# Fitting a nanobody to a bacterial MGMT family protein

The surface this nanobody covered on its target, a bacterial MGMT family protein, was made of helices and their adjoining loops. It offered a pair of acidic glutamates and a hydrophobic stretch interspersed with lysines. All structures and outcomes here came from a structural model, so they are plausible predictions that no measurement has checked.

Target sequence: MSEKIAKKRPSKIAERGLSAKRGSPPESDSLYKRIYATVKKIPRGKVASYGQVARVAGLERHARMVGYALHALNEEDVERVPWQRVINAQGYISIRSNPMAAKIQRKLLEHEGIEFDHRDKVDFKKFGWKK

Starting nanobody: EVQLVESGGGVVQPGGSLRLSCAASGFPISSYGMSWVRQAPGKGPEWVSSIYSNPDLIMYADSVKGRFTISRDNSKNTLYLQMNSLRPEDTALYYCAKDLSPYRAFQRSSQGTLVTVSS

The two are predicted to dock like this:
């Protein structure tokens, strides 16, 4: 079933993000936009896990979609969406598609004041987003 | 059409300096983040430096920090890399990219300019 879910019945349901028909990531523009909007809410100097972003975006059964959406950032949006603030649940940078990516992400996070321990791990107790 | 043309490479002795240029066309360089990437013979690409469209944010790889300076001249639509205190390990093909996203791997879309540092 495909549809852009606007409002349906109680307006309070619209606050959870919308269920949508979609399958492939390219047809999921509204879901990617929700993920980007969620990532924009992570404060400077804080980090969130991929699962946390998915949950806050109302997409908790689609946690892998967070990675896909960040991978799909274009040149216009890459500065506006703080993709660097998303790390794995264990506190590690885990970009696997580009070996340079971890170096850039670390530099961006350090510029924001985030500290990595001797194992290159970020402490979620200190730097985790509180959503 | 987006085009990037690098120039300024050459052969220098260790300790020397070069200034690389990346002339951009098809887009205003001021509106996008830009990166320098290098690739040594037989090795994969290595990120060197990025300058964001917000000019307060400039980033360098640890291997070049303090020796290299990224800048741009918006009136000439040109990105620069000033390279000082060059070392043999800086020998590489250098190219610029209209990209800040590491997920796209900074794929080369231009010829680049060759820098060789040897005595």
């Amino acid at each position: 079933m495909s549809e852009k879910i606007a409002k349906k019945r109680p307006s309070k349901i619209a606050e959870r993000g919308l269920s949508a028909k979609r399958g492939s990531p390219p047809e999921s523009d509204s879901l990617y936009k929700r993920i980007y909007a969620t990532v924009k809410k992570i404060p400077r100097g804080k980090v969130a896990s991929y699962g946390q972003v998915a949950r806050v975006a109302g997409l908790e059964r689609h946690a892998r979609m967070v990675g896909y959406a960040l991978h799909a950032l274009n040149e216009e949006d890459v500065e506006r969406v703080p993709w660097q603030r998303v790390i794995n649940a264990q506190g590690y940078i885990s970009i696997r598609s580009n070996p340079m990516a971890a170096k850039i992400q670390r530099k961006l996070l350090e510029h924001e004041g985030i500290e990595f321990d001797h194992r290159d791990k970020v402490d979620f107790k200190k730097f985790g987003w509180k959503k | 059409e987006v085009q990037l043309v690098e120039s300024g490479g050459g052969v220098v002795q260790p300790g020397g300096s070069l200034r690389l240029s990346c002339a951009a066309s098809g887009f205003p360089i001021s509106s996008y983040g830009m990166s320098w990437v290098r690739q040594a013979p037989g090795k994969g690409p290595e990120w060197v430096s990025s300058i964001y469209s917000n000019p307060d944010l400039i980033m360098y790889a640890d291997s070049v920090k303090g020796r290299f300076t990224i800048s741009r001249d918006n009136s000439k639509n040109t990105l620069y890399l000033q390279m000082n205190s060059l070392r043999p390990e800086d020998t590489a093909l250098y190219y610029c990219a209209k990209d800040l996203s590491p997920y796209r791997a900074f794929q080369r879309s231009s010829q680049g300019t060759l820098v060789t540092v040897s005595s």

Numbering runs sequentially along each chain and follows no antibody scheme. Initially, the binder's Val37, Pro45, Trp47 and Phe106 gathered around target Met100, while binder Ser53 hydrogen-bonded to target Glu79. Each design was compared with its parent, the best design up to that point.

## 1. G33I and M59V

This pair was computed to be favorable and was carried forward. Binder Gly33 had only grazed target Glu79, whereas isoleucine rested against both Glu79 and its neighbor Val78, plausibly filling empty space. Binder Val59 kept methionine's contacts with target Lys107 and Leu108, and new backbone hydrogen bonds reached target Ser97 and Asn98. Neither substitution could be credited alone.

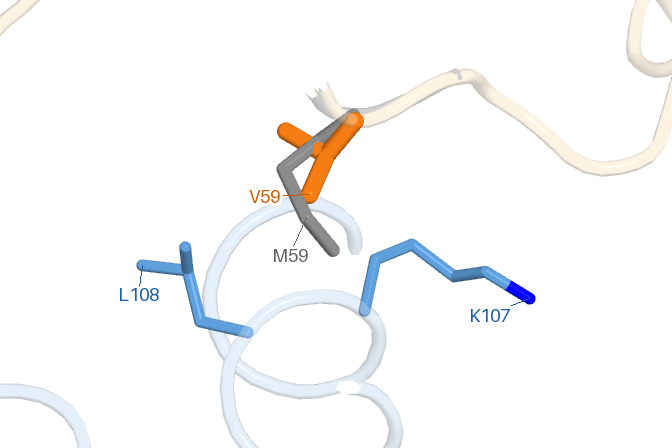
M59V beside target Lys107 and Leu108, with the old binder overlaid on the new pose, the old side chain gray, the new one orange and target residues blue. The close-ups each come from a single predicted structure, whose polar contacts are dashed; a bond that most other predictions lack is treated as absent in the text.

## 2. L100F and S101T

The calculation favored these substitutions, making this design the parent. Binder Leu100 had touched target Ile104; the larger phenylalanine also reached target Trp83 and Ala101, a nonpolar patch suited to an aromatic ring. Binder Thr101 exchanged serine's backbone hydrogen bond to target Asn98 for packing against Asn74 and Glu75. Together, the gains apparently outweighed losses that included a salt bridge from binder Lys98 to target Glu75.

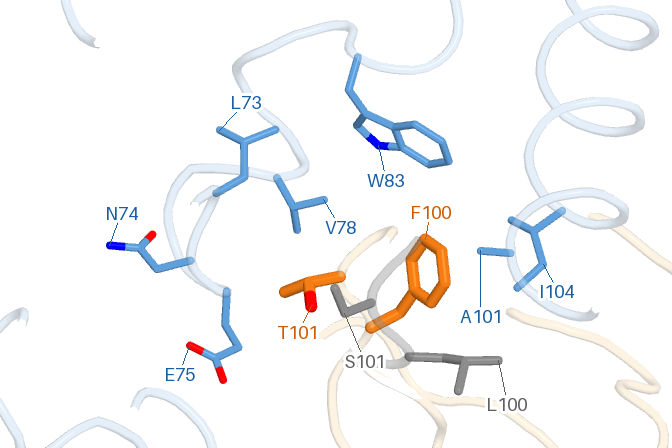
L100F and S101T among target Asn74, Glu75, Trp83, Ala101 and Ile104.

## 3. S53H and R104W

This design was expected to be a far weaker binder and was dropped. Binder Arg104 had formed a salt bridge with target Glu75 and a backbone hydrogen bond to Asn98. Tryptophan lost both and merely brushed the target, while binder His53 retained a hydrogen bond to target Glu79 but lost the backbone one. Either bulky replacement could have contributed.

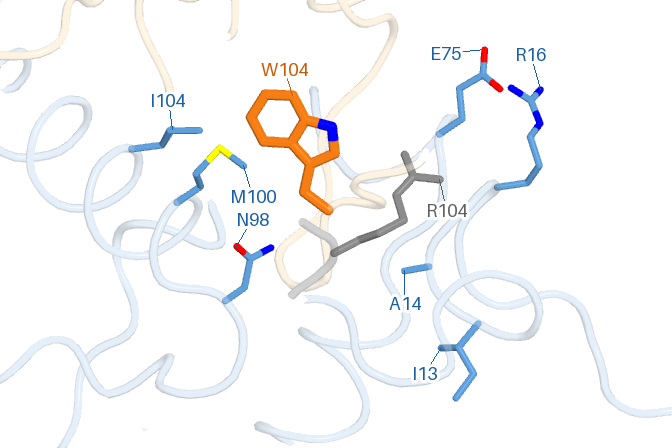
R104W with target residues including Glu75, Asn98 and Met100.

## 4. Y103G

Y103G was predicted to be helpful and joined the parent. Binder Tyr103 had lain against target Leu70, His71 and Ile95, whereas glycine made only glancing contact with His71 and Asn98. Lost packing does not explain an improvement. Perhaps glycine's flexibility let the binder loop settle with less strain.

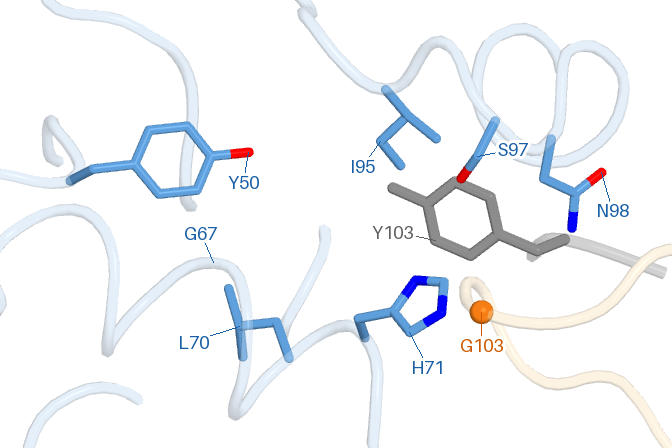
Y103G near target Leu70, His71, Ile95 and Asn98.

## 5. S53T

Threonine at binder position 53 was predicted to be harmless but no real advance, so the parent stayed. It preserved both of serine's hydrogen bonds to target Glu79, as might be expected of another small hydroxyl-bearing residue. Its added packing on that glutamate brought no evident benefit.

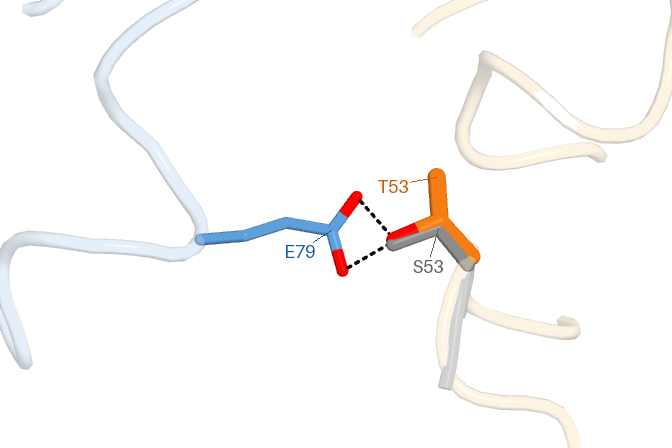
S53T beside target Glu79.

## 6. S53I and R108K

The calculation disfavored this combination, and it was set aside. Binder Ile53 packed against target Glu79 and kept the backbone hydrogen bond, but had no hydroxyl for the side-chain one. Binder position 108 made no lasting target contact as either arginine or lysine. The missing hydrogen bond was therefore a plausible cause, though it was not tested alone.

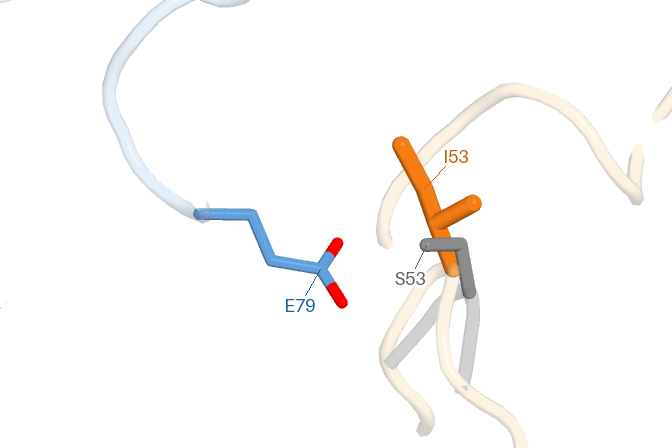
S53I next to target Glu79.

## 7. T101E and R108I

These substitutions were expected to hurt and were not kept. Binder Glu101 still touched target Asn74, but placed a negative charge near target Glu75, which also lost its salt bridge to binder Arg104. Since binder position 108 again lacked a stable contact, repulsion between the glutamates seemed the likelier explanation.

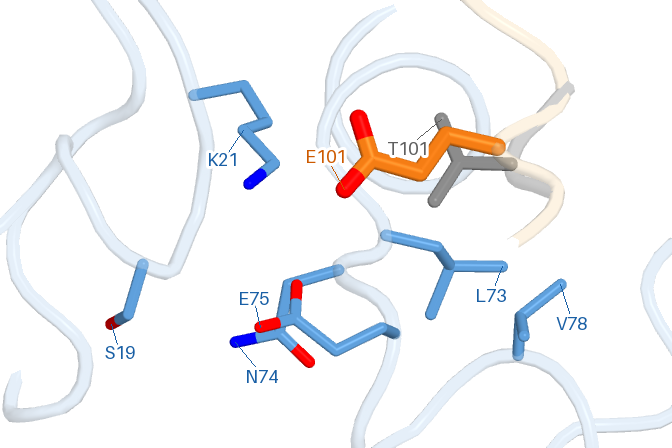
T101E with target Leu73, Asn74, Glu75 and Val78.

## 8. Y32F and I33F

Introducing two phenylalanines was computed to be unfavorable, leaving the parent unchanged. Binder residue 32 only skimmed target Glu79 before and after. Binder Phe33 maintained isoleucine's packing on that glutamate and added a backbone hydrogen bond, so the contacts offered no clear reason for the decline.

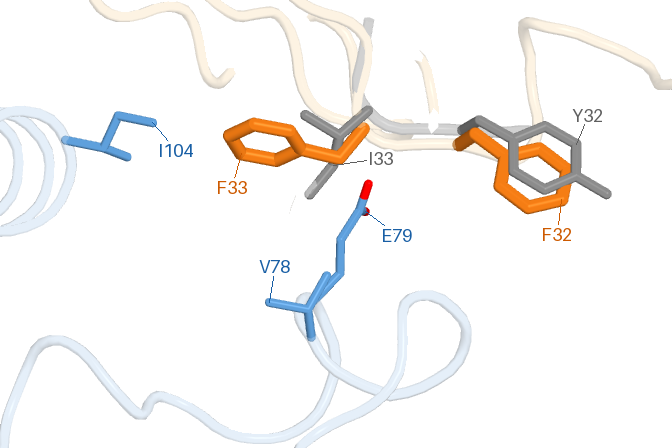
Y32F and I33F with target Val78, Glu79 and Ile104.

## 9. I33L and F106R

This pair was predicted to be very harmful and was discarded. Binder Phe106 had covered target Met100 and Ile104, but arginine found no consistent partner. Binder Leu33 still packed against target Glu79 and gained a backbone hydrogen bond. Replacing an aromatic ring with a charge at a hydrophobic patch probably did most of the damage, although the two effects were not separated.

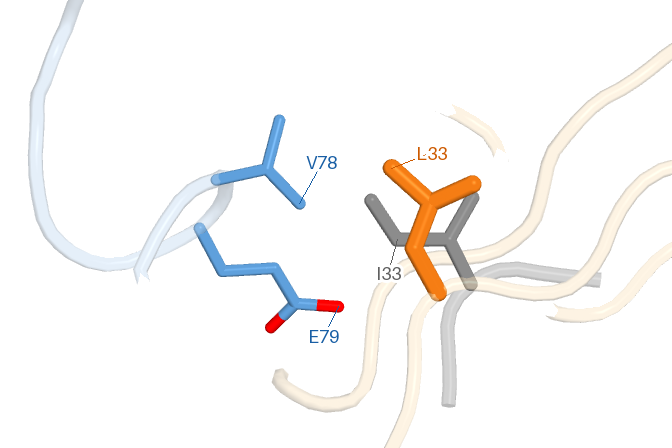
I33L beside target Val78 and Glu79.

## 10. D56S and V59M

A weaker binder was expected from these changes, so the parent stood. Binder residue 56 lost its faint contact with target His111. Methionine, restored at binder position 59, touched target Lys107 and Leu108 as valine had, but binder Tyr52 and Leu57 both lost their packing on that leucine. The longer side chain may have crowded its neighbors, though D56S could also have mattered.

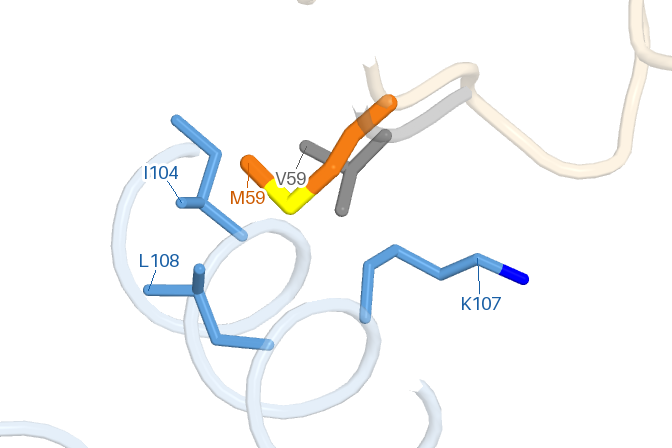
V59M with target Ile104, Lys107 and Leu108.

## 11. S53T and Q107V

The pair was computed to be roughly neutral and was not adopted. Binder Thr53 again preserved the hydrogen bonds to target Glu79. Neither glutamine nor valine at binder position 107 engaged the target steadily, consistent with an outcome like that of S53T alone.

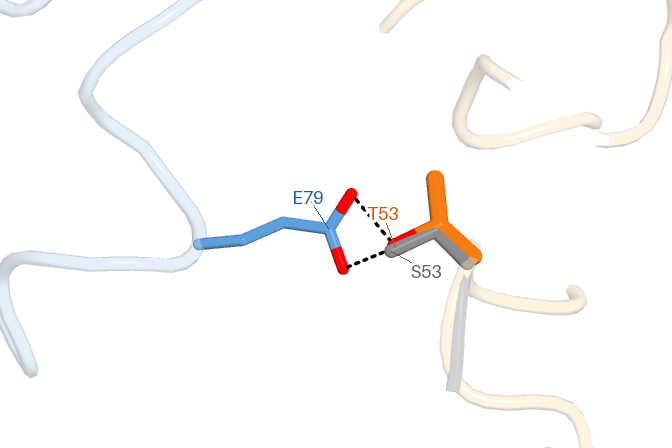
S53T alongside target Glu79.

## 12. S53G and R104S

Shortening these two residues was predicted to be harmful, and the parent was retained. Both kept their backbone hydrogen bonds, but binder Gly53 lost the side-chain bond to target Glu79, and binder Ser104 lost the salt bridge to target Glu75. Removing polar partners from both glutamates at once may have been the cost.

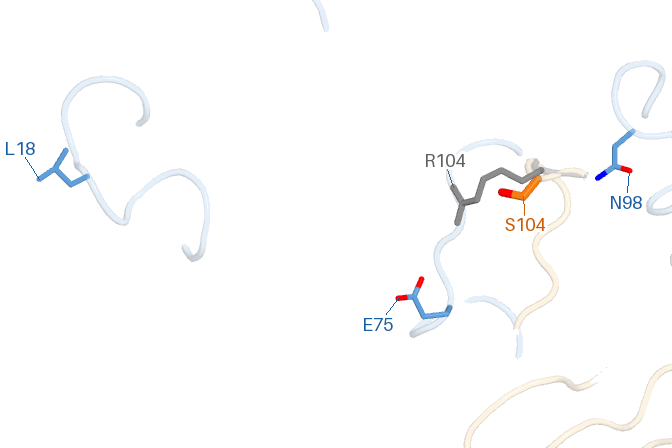
R104S with target Leu18, Glu75 and Asn98.

## 13. Y32H and Y52F

Together, these substitutions were expected to help, and the design became the parent. Binder His32 remained at the fringe of target Glu79, while binder Phe52 lay against target Glu79 and Leu108 just as tyrosine had. The hydroxyl at position 52 appeared dispensable, but the unchanged contacts did not reveal which substitution helped or why.

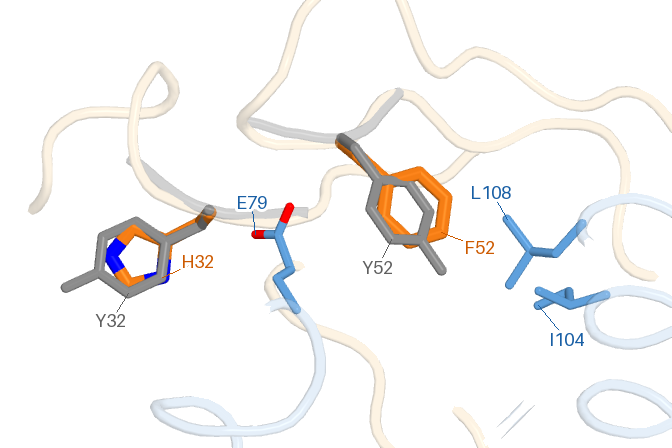
Y32H and Y52F with target Glu79, Ile104 and Leu108.

## 14. S50L and P102Y

This design was disfavored by the calculation and went no further. Binder Leu50 made fuller contact with target Ile104. Binder Tyr102 reached target Leu70, His71 and Ile95 and hydrogen-bonded to target Tyr50, but gave up proline's contact with Leu73 and backbone bond to Asn98. Those losses, or binder Asp62 approaching the like-charged target Glu110, may have outweighed the added packing.

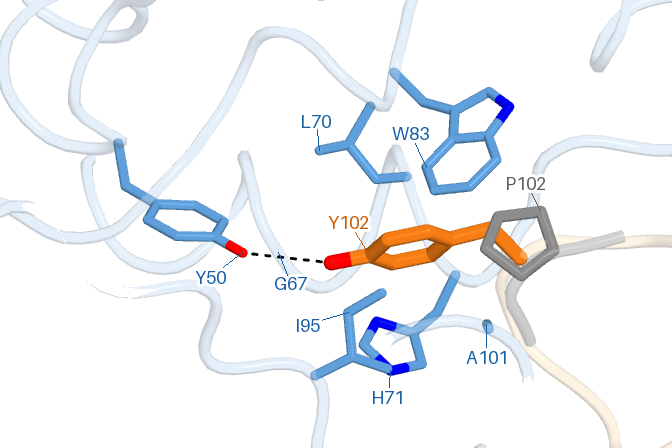
P102Y among target Tyr50, Leu70, His71, Trp83 and Ile95.

## 15. S53T and R104K

These changes were expected to make little difference, and the parent remained. Binder Thr53 behaved as before. Binder Lys104 held the backbone hydrogen bond to target Asn98 but lost the salt bridge to Glu75. That bridge thus seemed nonessential, at least when the residue stayed positively charged.

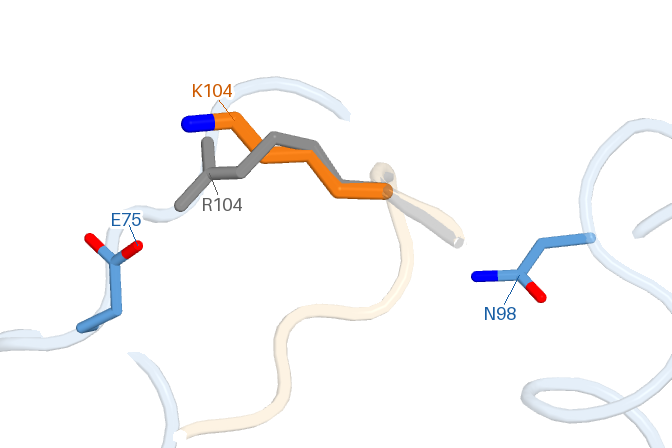
R104K near target Glu75 and Asn98.

## 16. S53I and V59I

The calculation neither favored nor disfavored this pair, so it was not carried forward. Binder Ile53 again lacked the side-chain hydrogen bond to target Glu79, although binder Asn54 gained a backbone bond there. Binder Ile59 extended its packing from target Lys107 to Ile104 and Leu108. These gains may have offset the missing hydroxyl, which would account for the contrast with design 6.

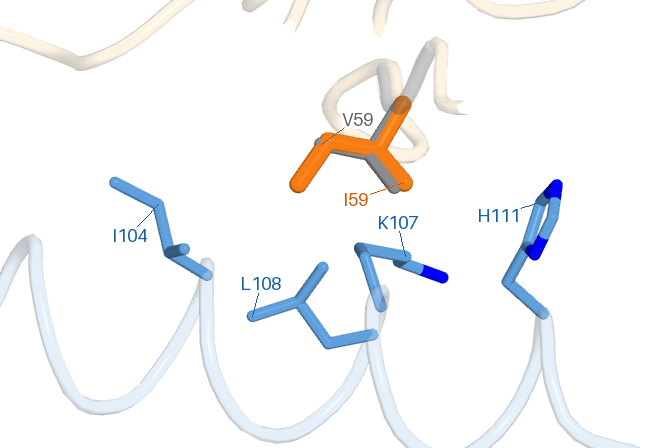
V59I with target Ile104, Lys107, Leu108 and His111, the old binder overlaid on the new pose.

## The resulting nanobody

Design 13 was the best overall, carrying Y32H, G33I, Y52F, M59V, L100F, S101T and Y103G. It was expected to be a far stronger binder than the starting nanobody, and its interface was predicted with confidence.

Final sequence: EVQLVESGGGVVQPGGSLRLSCAASGFPISSHIMSWVRQAPGKGPEWVSSIFSNPDLIVYADSVKGRFTISRDNSKNTLYLQMNSLRPEDTALYYCAKDFTPGRAFQRSSQGTLVTVSS

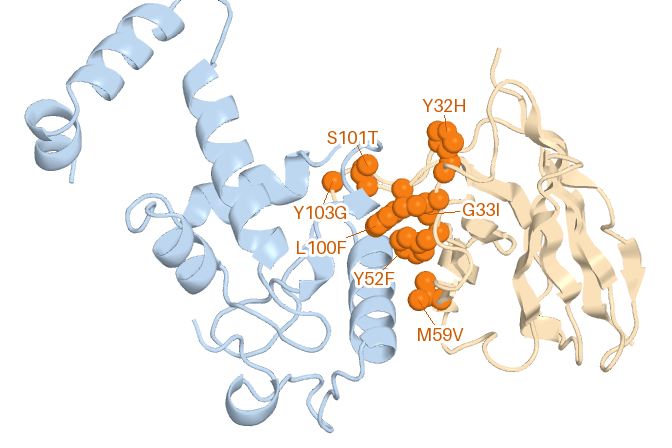
The whole final complex, with the target pale blue, the binder pale orange and side chains that differ from the start as orange spheres.

## What this target wants from a binder

The predictions favored hydrophobic cover for target Trp83, Met100, Ile104 and Leu108. Binder Trp47, Phe52, Phe100 and Phe106 supplied aromatic rings, supported by Val37, Pro45 and Leu57. Beside target Lys107, which formed a salt bridge with binder Asp62, designs with valine or isoleucine at binder position 59 fared better than those with methionine.

Around the target's Glu75 and Glu79, the favored binder arrangement was isoleucine at 33, serine or threonine at 53, threonine at 101 and arginine or lysine at 104. Binder Pro102 and Gly103 completed that loop, making backbone hydrogen bonds to target Asn98 and His71, respectively.

The predictions argued against an acid at binder position 101, a charge replacing Phe106, and bulky rings at 33 or 102 through 104. Most of these warnings came from paired substitutions and remain inferences. The isolated case, Y103G, showed that a design could be favored even after giving up side-chain packing.